# Substitutions in an antibody Fv modelled against a bacterial deaminase-reductase domain protein

The target was a gammaproteobacterial protein containing a bifunctional deaminase-reductase C-terminal domain.

Target sequence: MFGLGKQRLSLSTKECELIDNQISEVLHNVMARLISGDFLVAGGTSVLIKKYEIDSRPLIISICDDGVVDIAGQEKNVESISSLLRKNQ

Starting Fv: VH: QVHLQQSGAELLRPGTSVKMSCKASGYTFTDFYIGWTKQRPGHGLEWIGDIDPEDGDTNYNEKFKGKATLTADKSSSTAYMQFSSLTSEDSAIYYCARRDSKSPYIYVSGYWGQGTSVTVSS VL: DIILTQDELSNPVTSGESVSISCRSSKSVVNSDGFDVLNWFLQRPGQSPQLLIYLALLRLSGVSDRFSGSGSGTDFTLEISRVKAEDVGVYYCQQTDEDTRTFGGGTKLEIK

Structure prediction before any mutation:
Amino acid sequence: MFGLGKQRLSLSTKECELIDNQISEVLHNVMARLISGDFLVAGGTSVLIKKYEIDSRPLIISICDDGVVDIAGQEKNVESISSLLRKNQ
Amino acid sequence: QVHLQQSGAELLRPGTSVKMSCKASGYTFTDFYIGWTKQRPGHGLEWIGDIDPEDGDTNYNEKFKGKATLTADKSSSTAYMQFSSLTSEDSAIYYCARRDSKSPYIYVSGYWGQGTSVTVSS
Amino acid sequence: DIILTQDELSNPVTSGESVSISCRSSKSVVNSDGFDVLNWFLQRPGQSPQLLIYLALLRLSGVSDRFSGSGSGTDFTLEISRVKAEDVGVYYCQQTDEDTRTFGGGTKLEIK
């Protein structure tokens, strides 16, 4: 069964820029391509949002200033990337 | 503690105008757009327009061009909306909201004022 | 012009059950950066709208995990699990593509 998936992570590093660098390295290593990025404040929380492409499928990453990371996209990709991010801590 | 405090209820006659206010606190007023939304009783939400308080740049829903005028006063951290040539169709609750995004591509409004009730009656 | 259509719920919902609220767009709400710029709001009786979901999928920090957004392009769904009395109100979808901000007509949630 294939579909869209979502996961939320709390990484050990709480600095948004450092989290972004860690995620960018992981995604580069799996040949993901950065499509776009935006910075916003949502409900009092600063959030960095990036869209990547893996195997012609979108993957959305959001990084909250409290260190919470959301990953959304194709279920297989979300699971794979989440696993890699947890391991790289 | 971002807060948007709107001016009080208005009772007005047809053919007049009204200017309502939205005072911002708890953040740097010029860093975020202020948007305005209309809600008539028993109806949904209808976007009117946005203003950038930094330079006064505006973006209007075509339906409200010539009807609504958006302004902002940096020194008082207050956004204003003026409606002209009032009719009974203008009787509504009007909300201001902060656009919580610096992105030109993403529009997210997480902070809303309490609303200003406008009643237009003959 | 983009028109968002929301269906009415046919009956009040039983507390503790799940409900799905639909939003259909007259054309794609995918912006030039490839994001589905579709938000979901709840307006409780007598209150200002409250943002729940942005970019179709992302739950705002502090919003209950009982709320979940799904869909892309033109067809979107807000799922509410284990419905509570505090969920009563009108749910609006909103698109923000092409320098416009269009709301759907709203879907009223009532609990029997």

The site lay mainly on target strands, around S36–A42 and I49–K51, and took in K6, R8, S62 and the G43–G44 loop. In the starting model, VH CDR-H1 and CDR-H3 met target residues between D38 and G44. VL CDR-L1 lay against target S36, I49 and K51, while CDR-L2 and nearby framework reached K6, A42, G43, I49 and S62.

No design was made or assayed, and all structures and binding effects are computed predictions. Numbering is sequential along each chain. Binder residues carry the prefix VH or VL, and unprefixed residues belong to the target. Each design was built from, and compared with, the best one so far, called the working design.

## 1. VH Y105K

With VH Y105K, predicted binding was essentially unchanged. The CDR-H3 tyrosine had only grazed D38, and the lysine, despite its complementary charge, formed no stable target contact. Elsewhere, VL Y54 gained packing on L40 and VH Y111 lost packing on G44. The starting Fv remained the working design.

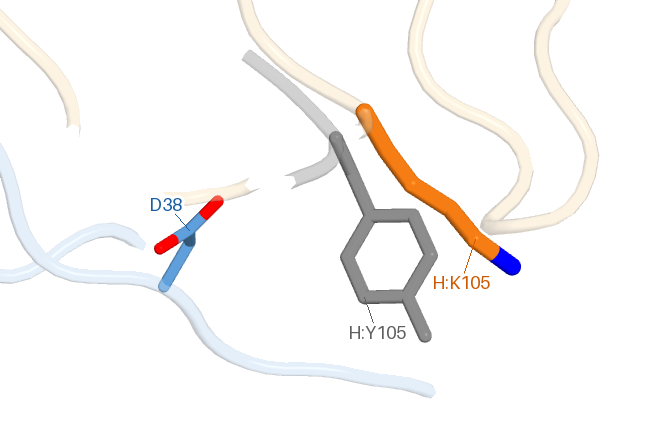
VH Y105K beside target D38, with the old side chain in gray, the new one in orange and target residues in blue. These views use one predicted model apiece and draw its polar contacts as dashes; only those that persist from model to model count as bonds in the text.

## 2. VL D33L

VL D33L was predicted to strengthen binding. The CDR-L1 aspartate had placed a negative charge close to that of D38. Leucine kept the backbone hydrogen bond to S36 and added packing on S36 and D38. The benefit probably came from relieving repulsion with a side chain that also fitted this surface. The substitution was carried forward.

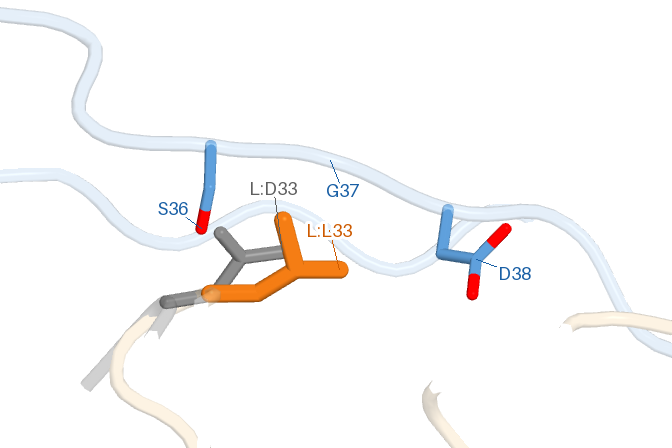
VL D33L with target S36, G37 and D38.

## 3. VL L60G

The modelled interaction got much weaker with VL L60G. The CDR-L2 leucine had rested on A42 and G43, and the variant had no reliable bound pose. Glycine offers no side chain to cover these small residues and loosens the backbone, either of which may have mattered. The leucine was retained.

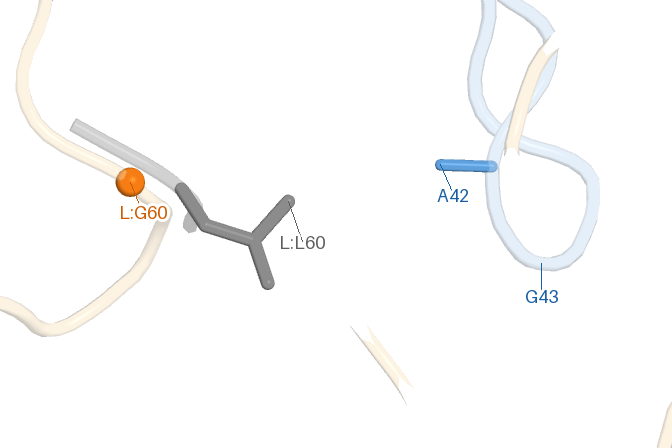
VL L60G with target A42 and G43.

## 4. VL Y54K, L58R and L60I

Combining VL Y54K, L58R and L60I sharply reduced predicted binding. Previously, framework VL Y54 had packed on A42, VL L58 on I49, I60 and S62, and VL L60 on A42 and G43. The variant could not be placed with confidence. Positive charges would plausibly suit this largely nonpolar surface poorly, although no single substitution could be blamed. None was kept.

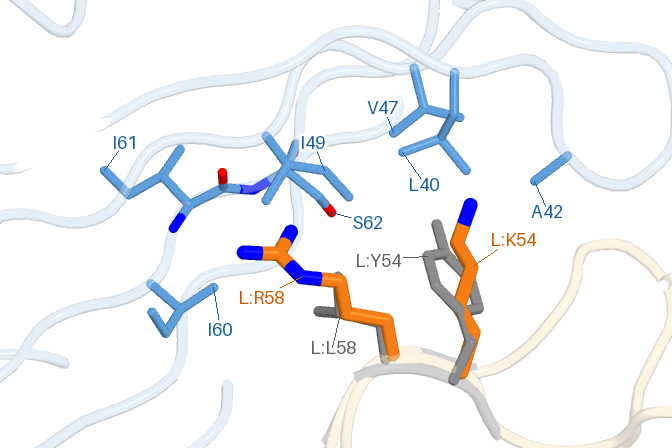
VL L58R and Y54K laid onto the working design's pose, near target L40, A42, V47, I49, I60 and S62.

## 5. VL L33H, F35W and Y54M

The modelled interface deteriorated with VL L33H, F35W and Y54M. The histidine kept the backbone hydrogen bond to S36 but lost the leucine's packing. The tryptophan retained the phenylalanine's contacts with I49–K51, gave up I60, and spread over S36–D38 with a hydrogen bond to S36. The methionine packed on L40, whereas the tyrosine had packed on A42.

VL D36 gained a salt bridge with K51, and VL L57 gained packing on I60. However, VL L60 left A42, and VL S68 and VL G69 lost their hydrogen bonds to K6. The new contacts apparently did not repay these losses, and the set was discarded.

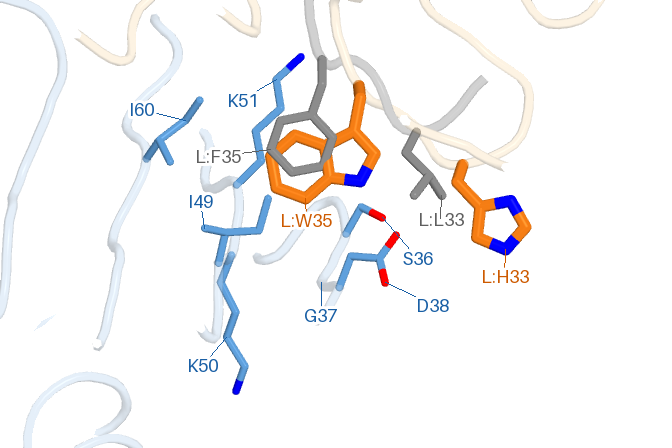
VL F35W and L33H with target S36–D38, I49–K51 and I60.

## 6. VH Y105F

VH Y105F was predicted to weaken binding. Phenylalanine lacks only the tyrosine's hydroxyl and made the same marginal contact with D38, so the contacts did not explain the decline. The tyrosine stayed.

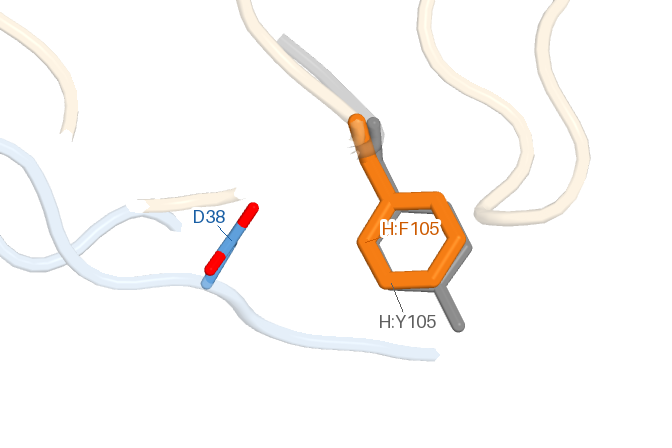
VH Y105F beside target D38.

## 7. VH D100Y with VL F35L and L57E

Predicted binding fell steeply with VH D100Y, VL F35L and VL L57E together. In the working design, VH D100 made a backbone-to-backbone hydrogen bond with V41, and VL F35 covered I49–K51 and I60. VL L57 packed on K6 and A72, with a backbone hydrogen bond to K6. No dependable pose remained. Added bulk in CDR-H3, loss of the CDR-L1 ring or a new charge near A72 could each have contributed. The working design stood.

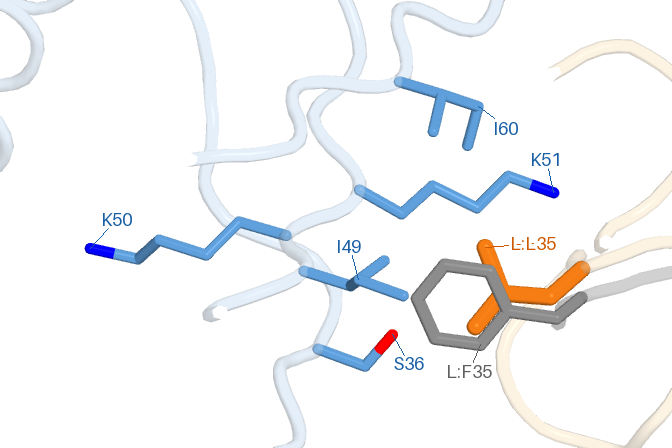
VL F35L laid onto the working design's pose, near target S36, I49–K51 and I60.

## 8. VH F32I

With VH F32I, the modelled interaction got weaker. The CDR-H1 phenylalanine had packed on V41, whereas isoleucine made no persistent target contact. VL L58 also lost its packing on I49 and S62, suggesting that replacing the ring with a shorter, branched side chain altered the seating of the whole Fv. The substitution was dropped.

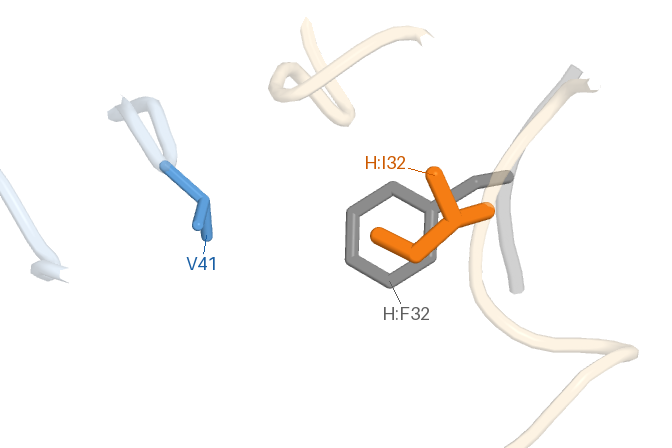
VH F32I beside target V41.

## 9. VL L60Q

Predicted binding was greatly reduced by VL L60Q. The leucine's packing on A42 and G43 gave way to an uncertain pose. Since both glycine and glutamine had fared badly, the position appeared to need a nonpolar side chain against the alanine's methyl group. Glutamine was not adopted.

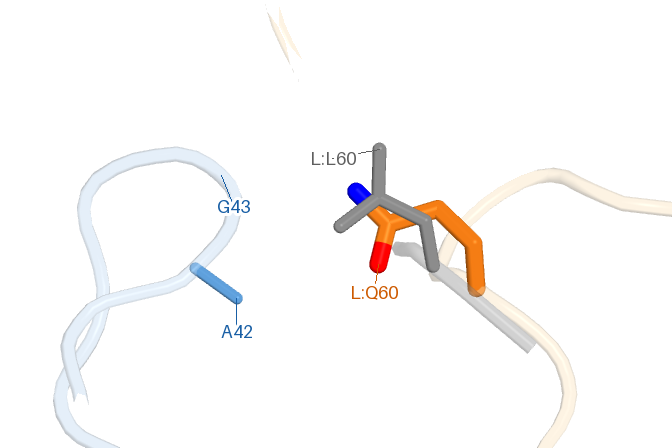
VL L60Q with target A42 and G43.

## 10. VH D100E with VL Y54F and L58Y

The modelled interface deteriorated severely with VH D100E, VL Y54F and VL L58Y. The original residues had contacted V41, A42 and the I49/I60/S62 patch, respectively, and the variant yielded no trustworthy pose. These modest changes lengthened an acid, removed a hydroxyl and introduced a phenolic ring, but their effects could not be separated. All were discarded.

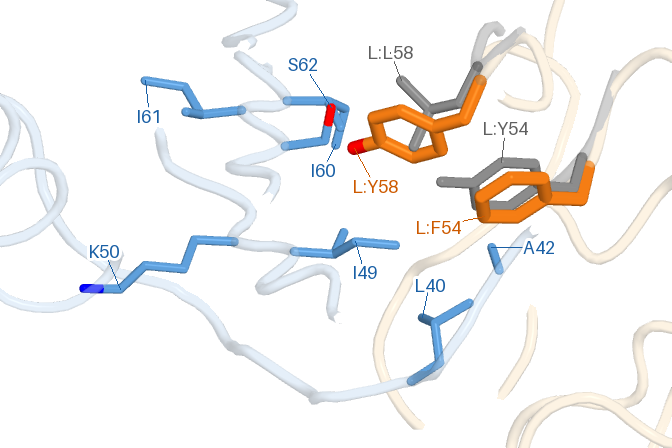
VL L58Y and Y54F laid onto the working design's pose, near target L40, A42, I49, I60 and S62.

## 11. VL L33V

VL L33V was predicted to weaken binding substantially. Leucine had packed on S36 and D38 while hydrogen bonding to S36 through its backbone, but valine gave no reliable pose. Being uncharged and nonpolar was therefore insufficient here. Valine is shorter and branches next to the backbone, which may have limited its reach or distorted the loop. Leucine was kept.

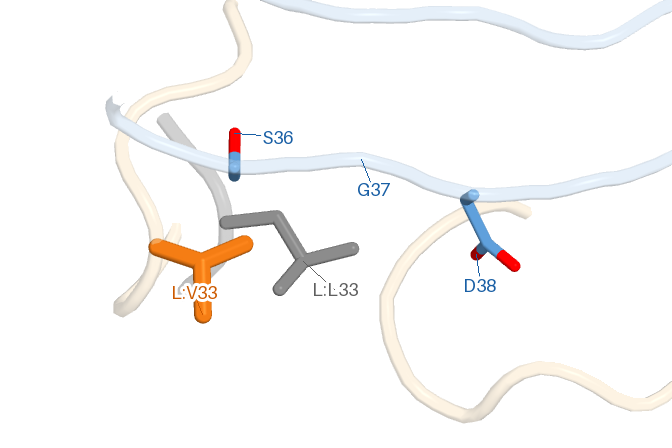
VL L33V with target S36, G37 and D38.

## 12. VL L58F

The modelled interaction got much stronger with VL L58F. Phenylalanine preserved the leucine's packing on I49, I60 and S62 and extended it to D70 and A72. VL L57 lost its contact with A72, but VL Y54 gained a hydrogen bond to S62, VL R59 a backbone hydrogen bond to R8, and VH V108 packing on A42.

The broad nonpolar ring probably covered this strand surface more fully and helped seat its neighbours. Tyrosine had brought no such benefit in design 10, though accompanying substitutions obscured that comparison. This variant became the working design.

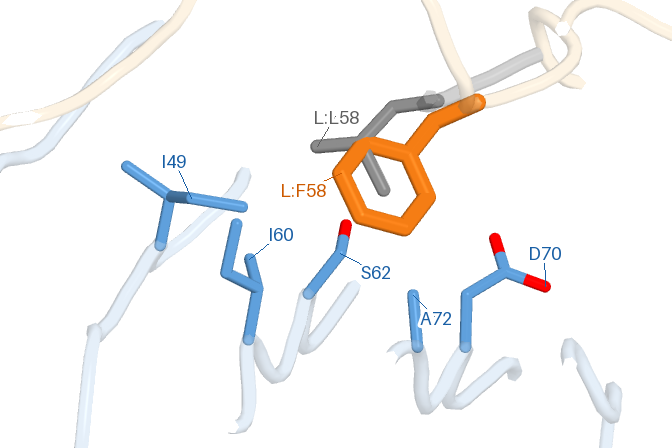
VL L58F with target I49, I60, S62, D70 and A72.

## 13. VH R98I and I106E with VL Y54Q

Together, VH R98I, VH I106E and VL Y54Q markedly reduced predicted binding. VH R98 had only brushed V41, but VH I106 had packed on D38 and L40. VL Y54 had covered L40, A42 and V47 while hydrogen bonding to S62. The variant's pose was unresolved. Placing glutamate near D38 and removing the tyrosine ring were both plausible causes, and the set was not kept.

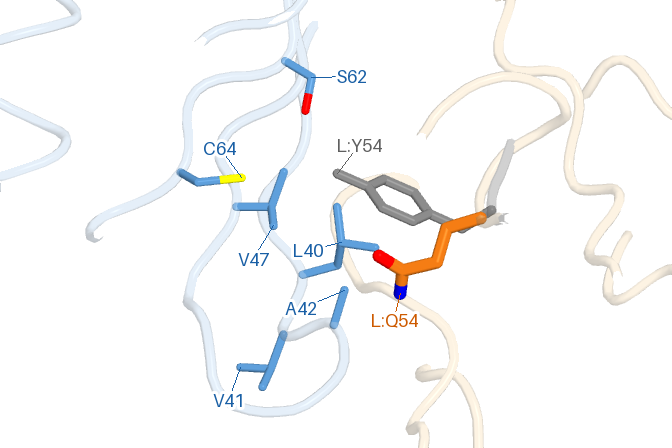
VL Y54Q laid onto the working design's pose, near target L40, A42, V47 and S62.

## 14. VH S101T and Y111Q with VL F58S

The combination of VH S101T, VH Y111Q and VL F58S made the modelled interaction far weaker. VH S101 had hydrogen bonded to the F39 backbone and packed on L40, while VH Y111 had packed on G43 and hydrogen bonded to the G44 backbone. No convincing pose was obtained. Serine could hardly cover the patch beneath VL F58, a likely cost given design 12, although the VH changes may also have contributed. The working design was retained.

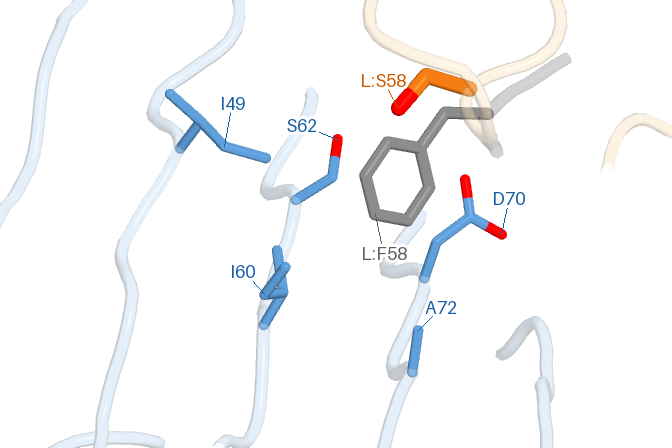
VL F58S laid onto the working design's pose, near target I49, I60, S62, D70 and A72.

## 15. VH F32Y and S101G with VL L60P

Predicted binding was improved by VH F32Y, VH S101G and VL L60P together. The tyrosine touched V41 more lightly than phenylalanine had. The glycine lost the serine's hydrogen bond and only skimmed F39 and L40. Proline kept the leucine's packing on A42, though not on G43. The hydrogen bonds from VH D100 to V41 and from VH Y111 to G44 disappeared, as did VH V108 packing on A42.

These losses did not explain the gain. Proline may have stiffened CDR-L2 while supplying the nonpolar contact that glycine and glutamine could not, but its effect was not isolated. All three substitutions were carried forward.

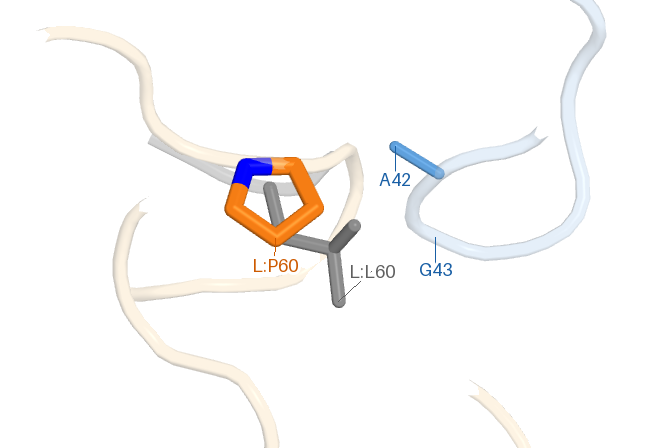
VL L60P with target A42 and G43.

## 16. VH Y107S

The modelled interface deteriorated with VH Y107S. Neither residue made a lasting target contact. VH D100 regained its backbone hydrogen bond with V41, while VH I106 lost one to D38. The tyrosine may thus have supported the shape of CDR-H3 indirectly, and it was retained.

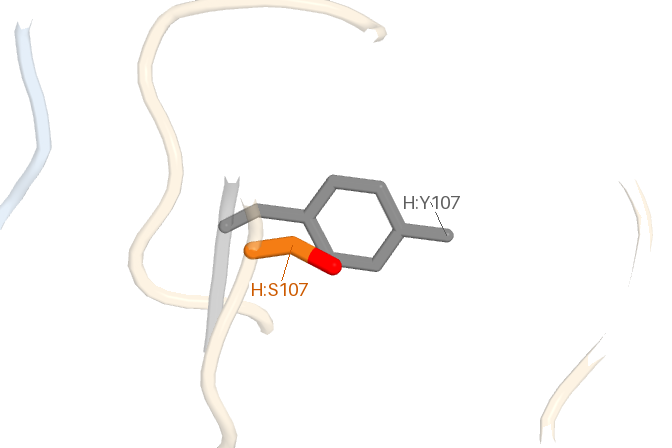
VH Y107S, with no target residue close enough to be shown.

## Final design and preferences of the site

Design 15 was the best overall, carrying VH F32Y and S101G with VL D33L, L58F and L60P. Its interface was modelled with confidence, and its predicted binding was much stronger than that of the starting Fv.

Final Fv: VH: QVHLQQSGAELLRPGTSVKMSCKASGYTFTDYYIGWTKQRPGHGLEWIGDIDPEDGDTNYNEKFKGKATLTADKSSSTAYMQFSSLTSEDSAIYYCARRDGKSPYIYVSGYWGQGTSVTVSS VL: DIILTQDELSNPVTSGESVSISCRSSKSVVNSLGFDVLNWFLQRPGQSPQLLIYLALFRPSGVSDRFSGSGSGTDFTLEISRVKAEDVGVYYCQQTDEDTRTFGGGTKLEIK

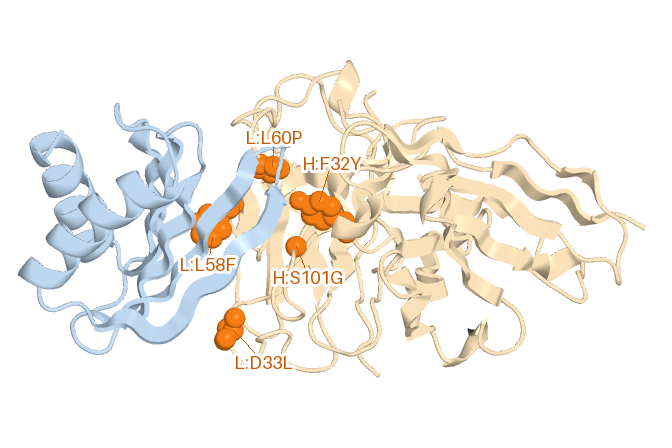
The final complex, with the target in pale blue, the Fv in pale orange and side chains that differ from the start as orange spheres.

The predictions favored nonpolar coverage of the target's strands, with shapes matched to each position. The clearest preferences were phenylalanine at VL 58, spanning I49, I60, S62, D70 and A72, and leucine at VL 33, against S36 and D38. At VL 60, leucine or proline supplied nonpolar packing on A42.

The best model also relied on VL F35 over I49–K51 and I60, VL Y54 over L40, A42 and V47, and VH I106 on D38 and L40, although these were only ever changed in combinations. Hydrogen bonds to K6, R8, S36, D38, K51 and S62 accompanied the packing, many from the binder's backbone. Aromatic residues were preferred to the smaller replacements tried at VH 32 and VH 107, despite little or no direct contact in the final model.

The predictions argued against an acidic side chain near D38, valine at VL 33, and glycine or glutamine at VL 60. Less directly, they disfavored exchanging the nonpolar and aromatic side chains over L40, A42, I49 and I60 for charged or small polar ones.